# A minibinder against an ASCH domain-containing protein

The starting design was a 65-residue minibinder of helices and strands, set against an ASCH domain-containing protein from the Terrabacteria group.

Target: MKVLTIKEPWASLIINGYKEYEFRSFKTNYRGKILIHAGLTLEKNNAIKFNNYNLDYGKGEIIGEAYITDCILVDDEFENKLYNIDPLVYGKSEHSRIYAWKLEHVIKYNKRISCKGKLGLWNFDIDN

Starting binder: MSKEVSEEEFEEVQDMIDELAPVVQKLLDEAEEKGEDTTEFYVEVKGTIYRVSIDEDGTESAEKV

The two are predicted to dock like this:
């Protein structure tokens, strides 16, 4: 099973339906289901923007699932489009944004699964 | 000698890889042009060297060298 480790608040924004595109440095050819893993880091400067959203941030745990349905090379036009859609979620970033992975069919888990995160997209070994 | 990578170390390695994204992307493009499924490279974080692999799905892994 593929798992994507994401820093907060971005992981919680995804599973609560506020964020459809996840910015990554590298492209993916994978299309299908992934688990959303909230990493250890909460980006406090960004999290302040969402205090009124009542997000229940994860820490080192799987908090939901989604489907990767597209992978888009980010240019200025696309970034401005997302900014105009939701400037809080997609506001200007000091970090490089090369690819956007489109995430659809999000499910928030009521019961979270504690597990050690790894690099970005990784394989979780399920023995079944 | 343990080659175990902690979750904290993975986050630090990820941050370094993201800082080096233009260089890493060039390596990925070269590998794709050669028809290679996996690209392997090395990064140093706080004096430790990690071997990083990225495949065509964008699946990442790292281990200590």
């Amino acid at each position: 099973m593929k798992v994507l480790t994401i820093k907060e608040p971005w992981a919680s924004l995804i599973i609560n339906g506020y964020k459809e595109y996840e910015f990554r440095s590298f492209k993916t050819n994978y299309r299908g289901k992934i688990l959303i893993h909230a990493g250890l880091t909460l980006e406090k400067n960004n999290a302040i923007k969402f205090n009124n959203y009542n997000l229940d941030y994860g820490k080192g745990e799987i908090i939901g699932e989604a489907y990767i349905t597209d992978c888009i090379l980010v240019d200025d036009e696309f970034e401005n489009k997302l900014y105009n859609i939701d400037p809080l979620v997609y506001g200007k970033s000091e970090h490089s944004r090369i690819y956007a992975w489109k995430l659809e069919h999000v499910i928030k888990y009521n019961k979270r699964i504690s597990c050690k995160g790894k690099l970005g997209l990784w394989n979780f070994d399920i023995d079944n | 000698m343990s080659k175990e990578v902690s979750e904290e170390e993975f986050e630090e390695v990820q941050d370094m890889i993201d800082e080096l994204a233009p260089v890493v992307q060039k390596l990925l493009d070269e590998a794709e042009e050669k028809g290679e499924d996996t690209t392997e490279f090395y990064v140093e974080v706080k004096g430790t060297i990690y071997r990083v692999s990225i495949d065509e799905d964008g699946t990442e892994s790292a281990e200590k060298v």

The binder's first helix lay along the target's Leu40 and the loop from Lys116 to Gly120. Its second helix and second strand helped cover target Phe26, while its third strand paired with the backbone of target Leu121. Acidic side chains formed salt bridges with the target's Lys2, Lys7, Lys27 and Lys116.

All structures and outcomes here were predicted by computer, and none was tested experimentally. Each round mutated the best design so far, called the reference, and its mutations were discarded unless the variant took over that role. Residues belong to the binder unless assigned to the target.

## 1. Positions 6, 28, 32 and 54

The first round put valine in place of Ser6, isoleucine in place of Leu28, aspartate in place of Glu32 and valine in place of Ile54. Ser6 had grazed target Lys116, Leu28 and Ile54 had rested on target Phe26, and Glu32 had paired with target Lys27.

Predicted affinity fell sharply. Asp32 hardly reached the lysine, and backbone hydrogen bonds to the target's Lys116 and Asn29 disappeared. Ile28 and Val54 still touched the phenylalanine, though perhaps with a poorer fit.

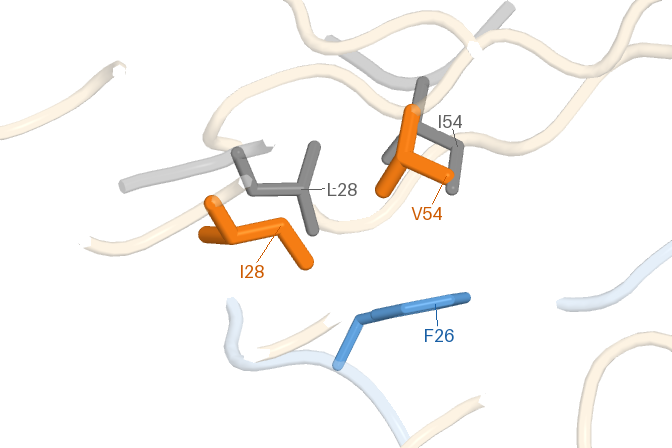
Isoleucine in place of Leu28 and valine in place of Ile54 beside target Phe26, with old side chains gray, new ones orange and target residues blue. Here and below, any dashes link polar atoms that lie close in one sampled model; the text counts only contacts that most of the models share.

## 2. Positions 10 and 60

Tyrosine went in place of Phe10, which had packed against the target's Lys116, Lys118 and Leu119. Methionine went in place of Glu60, which had touched target Leu119 and paired through its backbone with target Leu121.

The predicted effect was positive, and this variant became the reference. Both residues kept their partners, so the contacts did not explain the gain. Methionine may have suited the nonpolar leucine better than a charged side chain had.

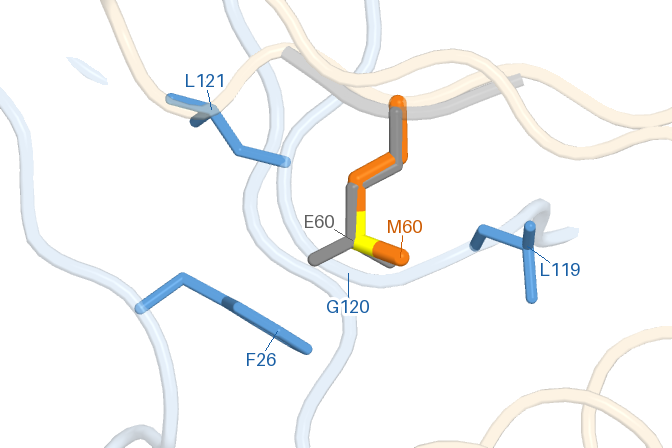
Methionine in place of Glu60, with target Phe26, Leu119, Gly120 and Leu121.

## 3. Positions 14, 15, 54 and 61

This variant carried isoleucine in place of Gln14, glutamate in place of Asp15, phenylalanine in place of Ile54 and tryptophan in place of Ser61. The old residues had, respectively, hydrogen-bonded to the target's Gly120 backbone, paired with its Lys7, packed on its Phe26 and brushed its Leu119.

The combination was predicted to be strongly deleterious. No reliable binding arrangement emerged, leaving the cause unknown, although crowding by the new rings was a possibility.

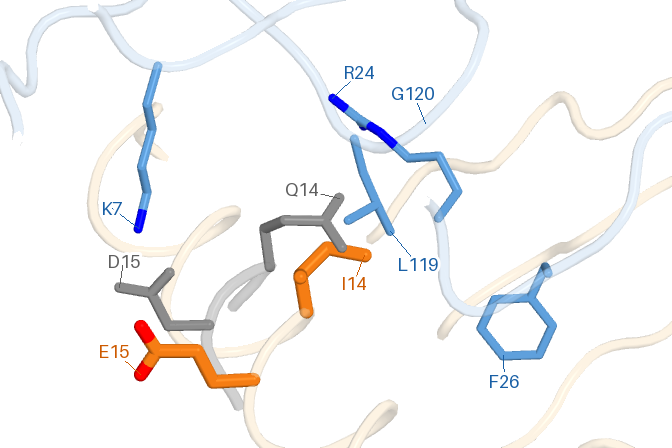
Isoleucine in place of Gln14 and glutamate in place of Asp15, with target Lys7, Arg24, Phe26, Leu119 and Gly120.

## 4. Positions 8 and 60

Serine was tried in place of Glu8, a neighbour of target Leu40, and leucine in place of Met60, which had lain on target Leu119.

A large fall in predicted affinity followed. Ser8 was apparently too short to cover Leu40. Leu60 reached target Phe26 while Ile17 and Val24 left it, suggesting that the branched side chain had disturbed the packing.

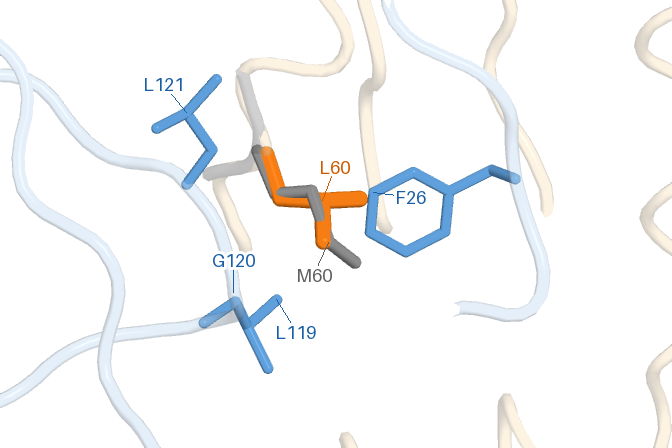
Leucine in place of Met60, with target Phe26, Leu119, Gly120 and Leu121.

## 5. Positions 58 and 60

Aspartate in place of Gly58 accompanied valine in place of Met60. The glycine had only skimmed the target's Lys27, Thr28 and Leu121, and the methionine had sat against its Leu119.

The predicted effect was negative. Asp58 hydrogen-bonded to the target's Thr28, Asn29 and Tyr30, and Val60 added contact with its Gly120, but Glu56 lost its backbone pairing with target Asn29. The new bonds may have strained the turn into the third strand.

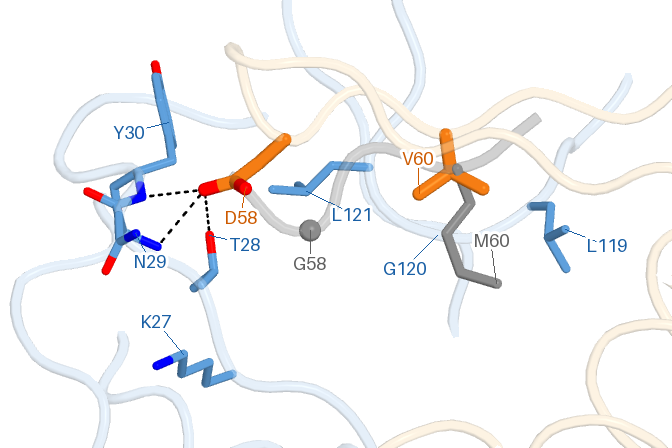
Valine in place of Met60 and aspartate in place of Gly58, with target Lys27 to Tyr30 and Leu119 to Leu121.

## 6. Positions 8, 18, 25 and 56

The mutations were tyrosine in place of Glu8, leucine in place of Asp18, tryptophan in place of Gln25 and valine in place of Glu56. On the target, Glu8 had touched Leu40, Asp18 and Glu56 had hydrogen-bonded to Ser25 and Asn29, respectively, and Gln25 had hovered near Ile98 and Tyr99.

Predicted affinity fell. Trp25 settled on the target's Ile98 and Tyr99, and Leu18 on its His95. Ile17 and Val24, however, slipped off target Phe26, so the new packing may merely have displaced the old.

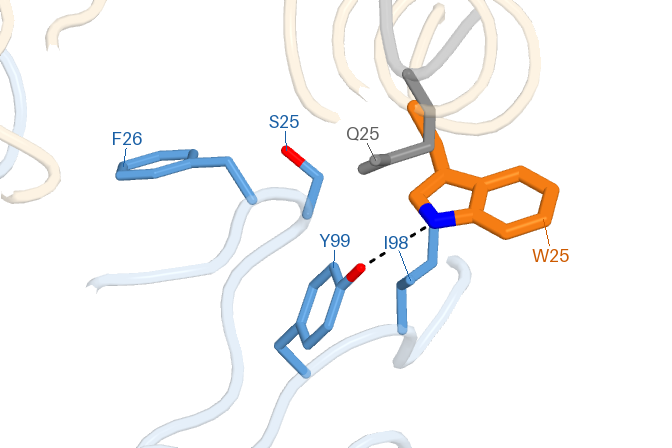
Tryptophan in place of Gln25, with target Ser25, Phe26, Ile98 and Tyr99.

## 7. Positions 7, 10, 28 and 62

Lysine went in place of Glu7, tryptophan in place of Tyr10, glutamate in place of Leu28 and methionine in place of Ala62. Glu7 had hydrogen-bonded to the target's Gly117 backbone and, like Tyr10, packed on its Lys116. Leu28 had touched target Phe26, and Ala62 target Leu119.

Together they were predicted to be deleterious. The new lysine lay near the target's own Lys7, probably causing repulsion. Trp10 shifted toward target Thr5, and both Glu4 and Val5 released target Lys116.

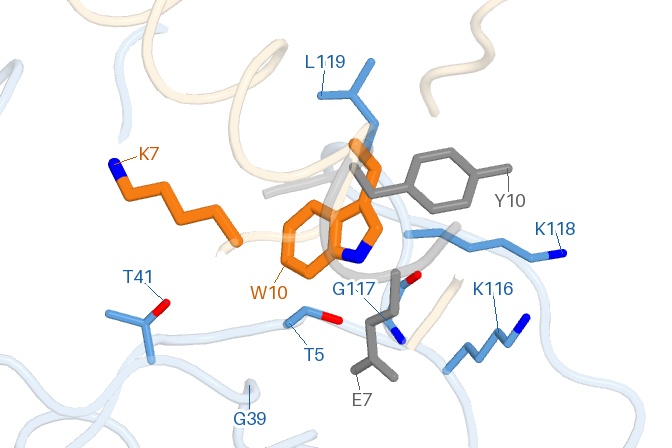
Tryptophan in place of Tyr10 and lysine in place of Glu7, with target Thr5, Gly39, Thr41 and Lys116 to Leu119.

## 8. Positions 54 and 60

Methionine was put in place of Ile54, which had packed on target Phe26, and leucine in place of Met60, which had packed on target Leu119.

The variant lost predicted affinity. Both new side chains touched Phe26, while Ala62 parted from Leu119. As in round 4, leucine seemed a poor substitute at position 60, though it was never tested alone.

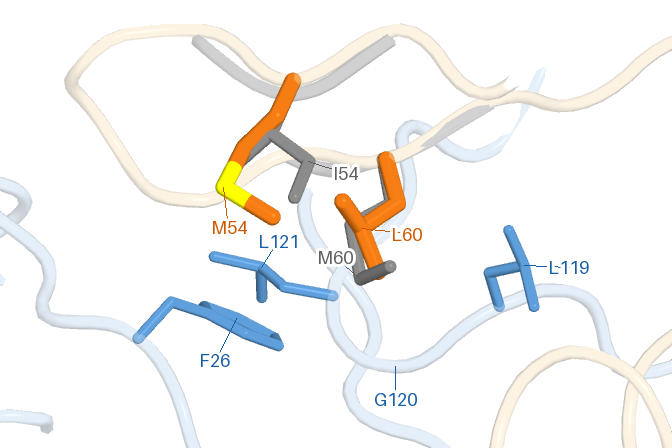
Leucine in place of Met60 and methionine in place of Ile54, with target Phe26 and Leu119 to Leu121.

## 9. Positions 24 and 59

Tyrosine in place of Val24 came with glutamate in place of Thr59. The valine had touched target Phe26, and the threonine had hydrogen-bonded to target Lys2 and rested on target Trp122.

The pair was predicted to be roughly neutral, and the reference stood. Glu59 formed a salt bridge with the target's Lys2, packed on its Leu121 and hydrogen-bonded to its Asn123, whereas Tyr24 found no lasting partner. A gain and a loss may have cancelled.

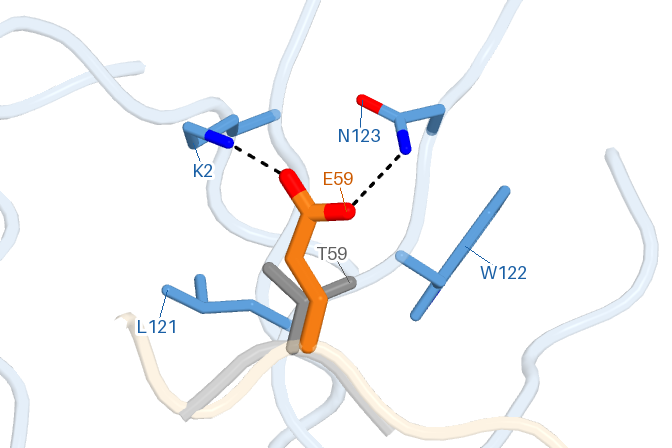
Glutamate in place of Thr59, with target Lys2, Leu121, Trp122 and Asn123.

## 10. Positions 11 and 57

This round placed arginine in place of Glu11, which had hydrogen-bonded to the target's Leu40 and Thr41, and asparagine in place of Asp57, which had paired with its Lys2.

The predicted effect was strongly negative. Arg11 gave up those hydrogen bonds and lay against target Lys7, while Asn57 stayed on target Tyr30 without the salt bridge. Both mutations removed negative charge, which probably mattered on this lysine-rich surface.

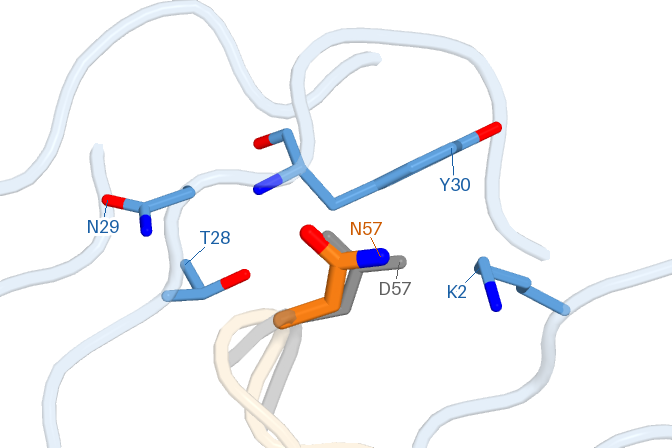
Asparagine in place of Asp57, with target Lys2, Thr28, Asn29 and Tyr30.

## 11. Positions 10 and 56

Leucine was tried in place of Tyr10, whose ring had spanned the target's Lys116, Lys118 and Leu119. Aspartate went in place of Glu56, the backbone partner of target Asn29.

Predicted affinity dropped steeply. Asp56 still hydrogen-bonded to Asn29, but Leu10 no longer reached Lys116. A flat ring may have fitted the lysine's hydrocarbon stem better.

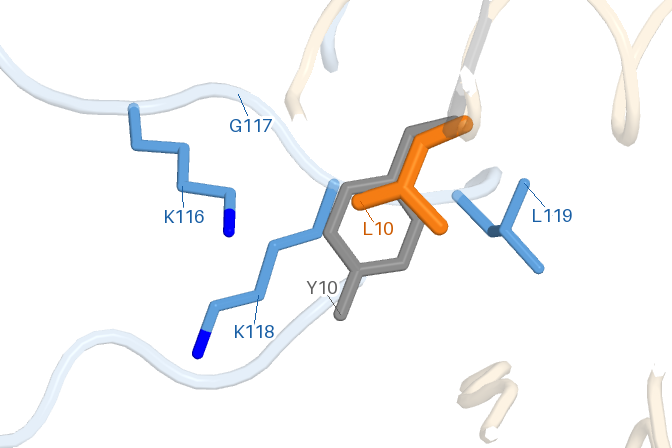
Leucine in place of Tyr10, with target Lys116 to Leu119.

## 12. Positions 10 and 56

The same sites, facing the target's Lys116 loop and Asn29, received tryptophan in place of Tyr10 and methionine in place of Glu56.

These mutations were predicted to be deleterious. Met56 preserved the backbone pairing, but Asp57 lost its salt bridge to target Lys2. Trp10 missed target Lys116, as in round 7, suggesting that ring shape mattered as well as aromatic character.

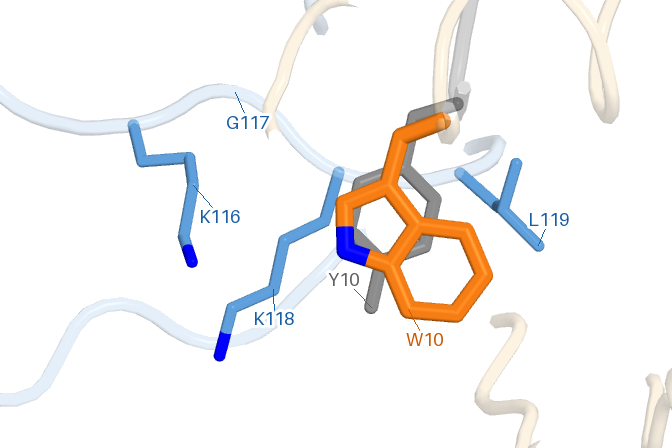
Tryptophan in place of Tyr10, with target Lys116 to Leu119.

## 13. Positions 8 and 62

Tyrosine went in place of Glu8, on target Leu40, and isoleucine in place of Ala62, on target Leu119.

The result was a fall in predicted affinity. Tyr8 kept its contact, but Ile62 scarcely met Leu119, and Ile17 and Val24 left target Phe26. The added bulk may have shifted the binder.

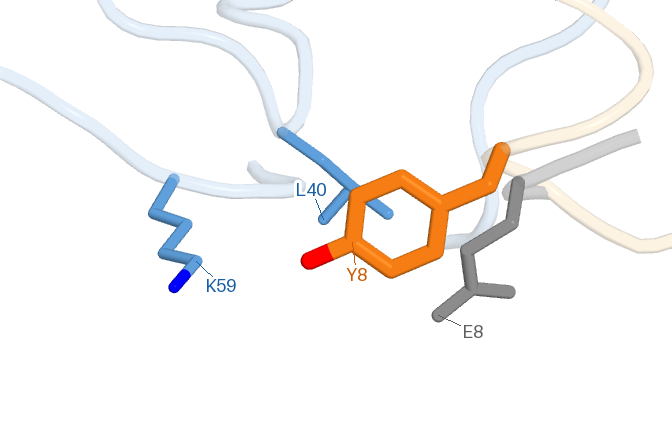
Tyrosine in place of Glu8, with target Leu40 and Lys59.

## 14. Positions 18 and 59

Methionine in place of Asp18 was combined with glutamate in place of Thr59. The old residues had hydrogen-bonded to the target's Ser25 and Lys2, respectively.

Predicted affinity rose, and both mutations entered the reference. Glu59 repeated its round 9 contacts, Met18 spread over the target's Arg24, Ser25 and His95, and Asp29 paired with target Arg97. These additions apparently outweighed the departure of Ile17 and Val24 from target Phe26, a loss that therefore could not alone explain earlier declines.

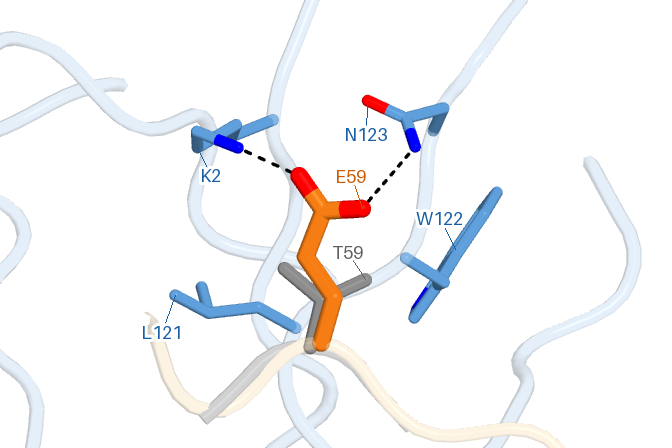
Glutamate in place of Thr59, with target Lys2 and Leu121 to Asn123.

## 15. Positions 1, 32, 56 and 57

The variant had glutamine in place of Met1, isoleucine in place of Glu32, glutamine in place of Glu56 and glutamate in place of Asp57. Met1 had lacked a regular partner, Glu32 had paired with target Lys27, and Glu56 with the target's Asn29 backbone. Asp57 had touched the target's Thr28 and Tyr30 but no longer bridged to its Lys2.

The set was predicted to be beneficial and became the reference. Glu57 restored that bridge, plausibly through its longer reach, and Ile17 returned to target Phe26. Gln56 kept the backbone pairing, while Gln1 and Ile32 stayed off the target. Gln25 now engaged target Lys27, whose salt bridge seemed dispensable.

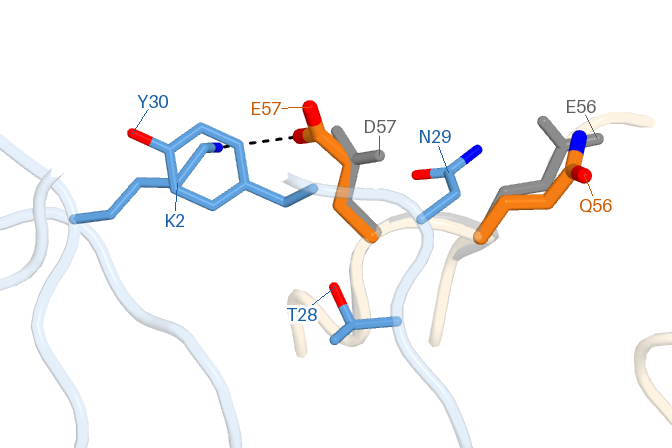
Glutamate in place of Asp57 and glutamine in place of Glu56, with target Lys2 and Thr28 to Tyr30.

## 16. Positions 7, 10, 25 and 52

Leucine went in place of Glu7, valine in place of Tyr10, tryptophan in place of Gln25 and tyrosine in place of Val52. Glu7 and Tyr10 had held the target's Lys116 loop, Gln25 its Lys27 and Tyr99, and Val52 its Leu119.

The predicted effect was severely negative. The complex could not be modelled with confidence, so no contacts explained it. Losing both an acid and a ring beside that basic loop was one plausible cause.

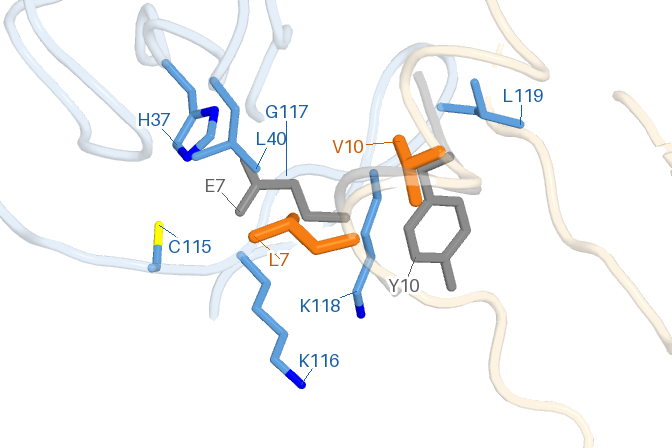
Leucine in place of Glu7 and valine in place of Tyr10, with target His37, Leu40 and Cys115 to Leu119.

## 17. Positions 13, 25, 59 and 60

Isoleucine in place of Val13 and methionine in place of Gln25 joined two reversions, threonine in place of Glu59 and glutamate in place of Met60. On the target, Val13 had touched Leu119, Gln25 had bonded to Lys27, Glu59 had bridged to Lys2, and Met60 had covered Phe26, Leu119 and Gly120.

Predicted affinity fell heavily. Ile13 kept its contact, but Met25 left Lys27, Thr59 managed only a hydrogen bond to Lys2, and Glu60 brought charge against nonpolar residues. Tyr10 also lost target Lys116. The reversions probably contributed, though neither was isolated.

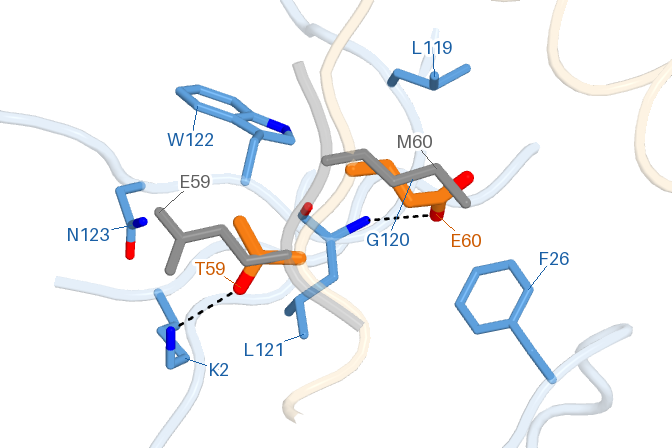
Glutamate in place of Met60 and threonine in place of Glu59, with target Lys2, Phe26 and Leu119 to Asn123.

## What this target wants from a binder

The best design came from round 15 and also carried the mutations of rounds 2 and 14. Its interface was modelled with confidence, and its predicted affinity lay far above that of the start.

Final binder: QSKEVSEEEYEEVQDMIMELAPVVQKLLDEAIEKGEDTTEFYVEVKGTIYRVSIDQEGEMSAEKV

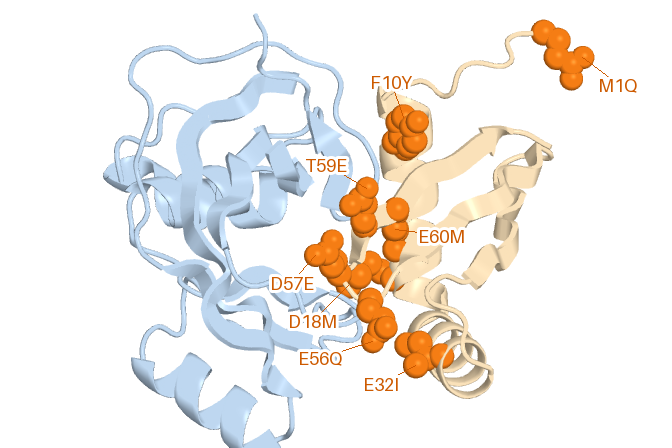
The final complex, with the target pale blue, the binder pale orange and side chains that differ from the start as orange spheres.

Because mutations always came in groups, preferences at single positions remained inferences. The predictions favored acidic residues around the target's lysines: Glu4 at Lys116, Asp15 at Lys7, and Glu57 and Glu59 at Lys2. They also favored keeping Glu7, Glu8 and Glu11 beside target Leu40, with tyrosine at position 10 lying on the target's Lys116, Lys118 and Leu119.

Around the target's Phe26 and Leu119, they favored the nonpolar side chains of Val13, Ile17, Val52, Ile54 and Met60, with Met18 and Gln25 extending the interface over the target's Arg24 to Lys27. Backbone bonds tied Gln56 to target Asn29, and Gly58 and Met60 to target Leu121.

The predictions disfavored variants with positive charge at positions 7 or 11, tryptophan or aliphatic residues at 10, branched or acidic residues at 60, a side chain at 58, or extra bulk at 62.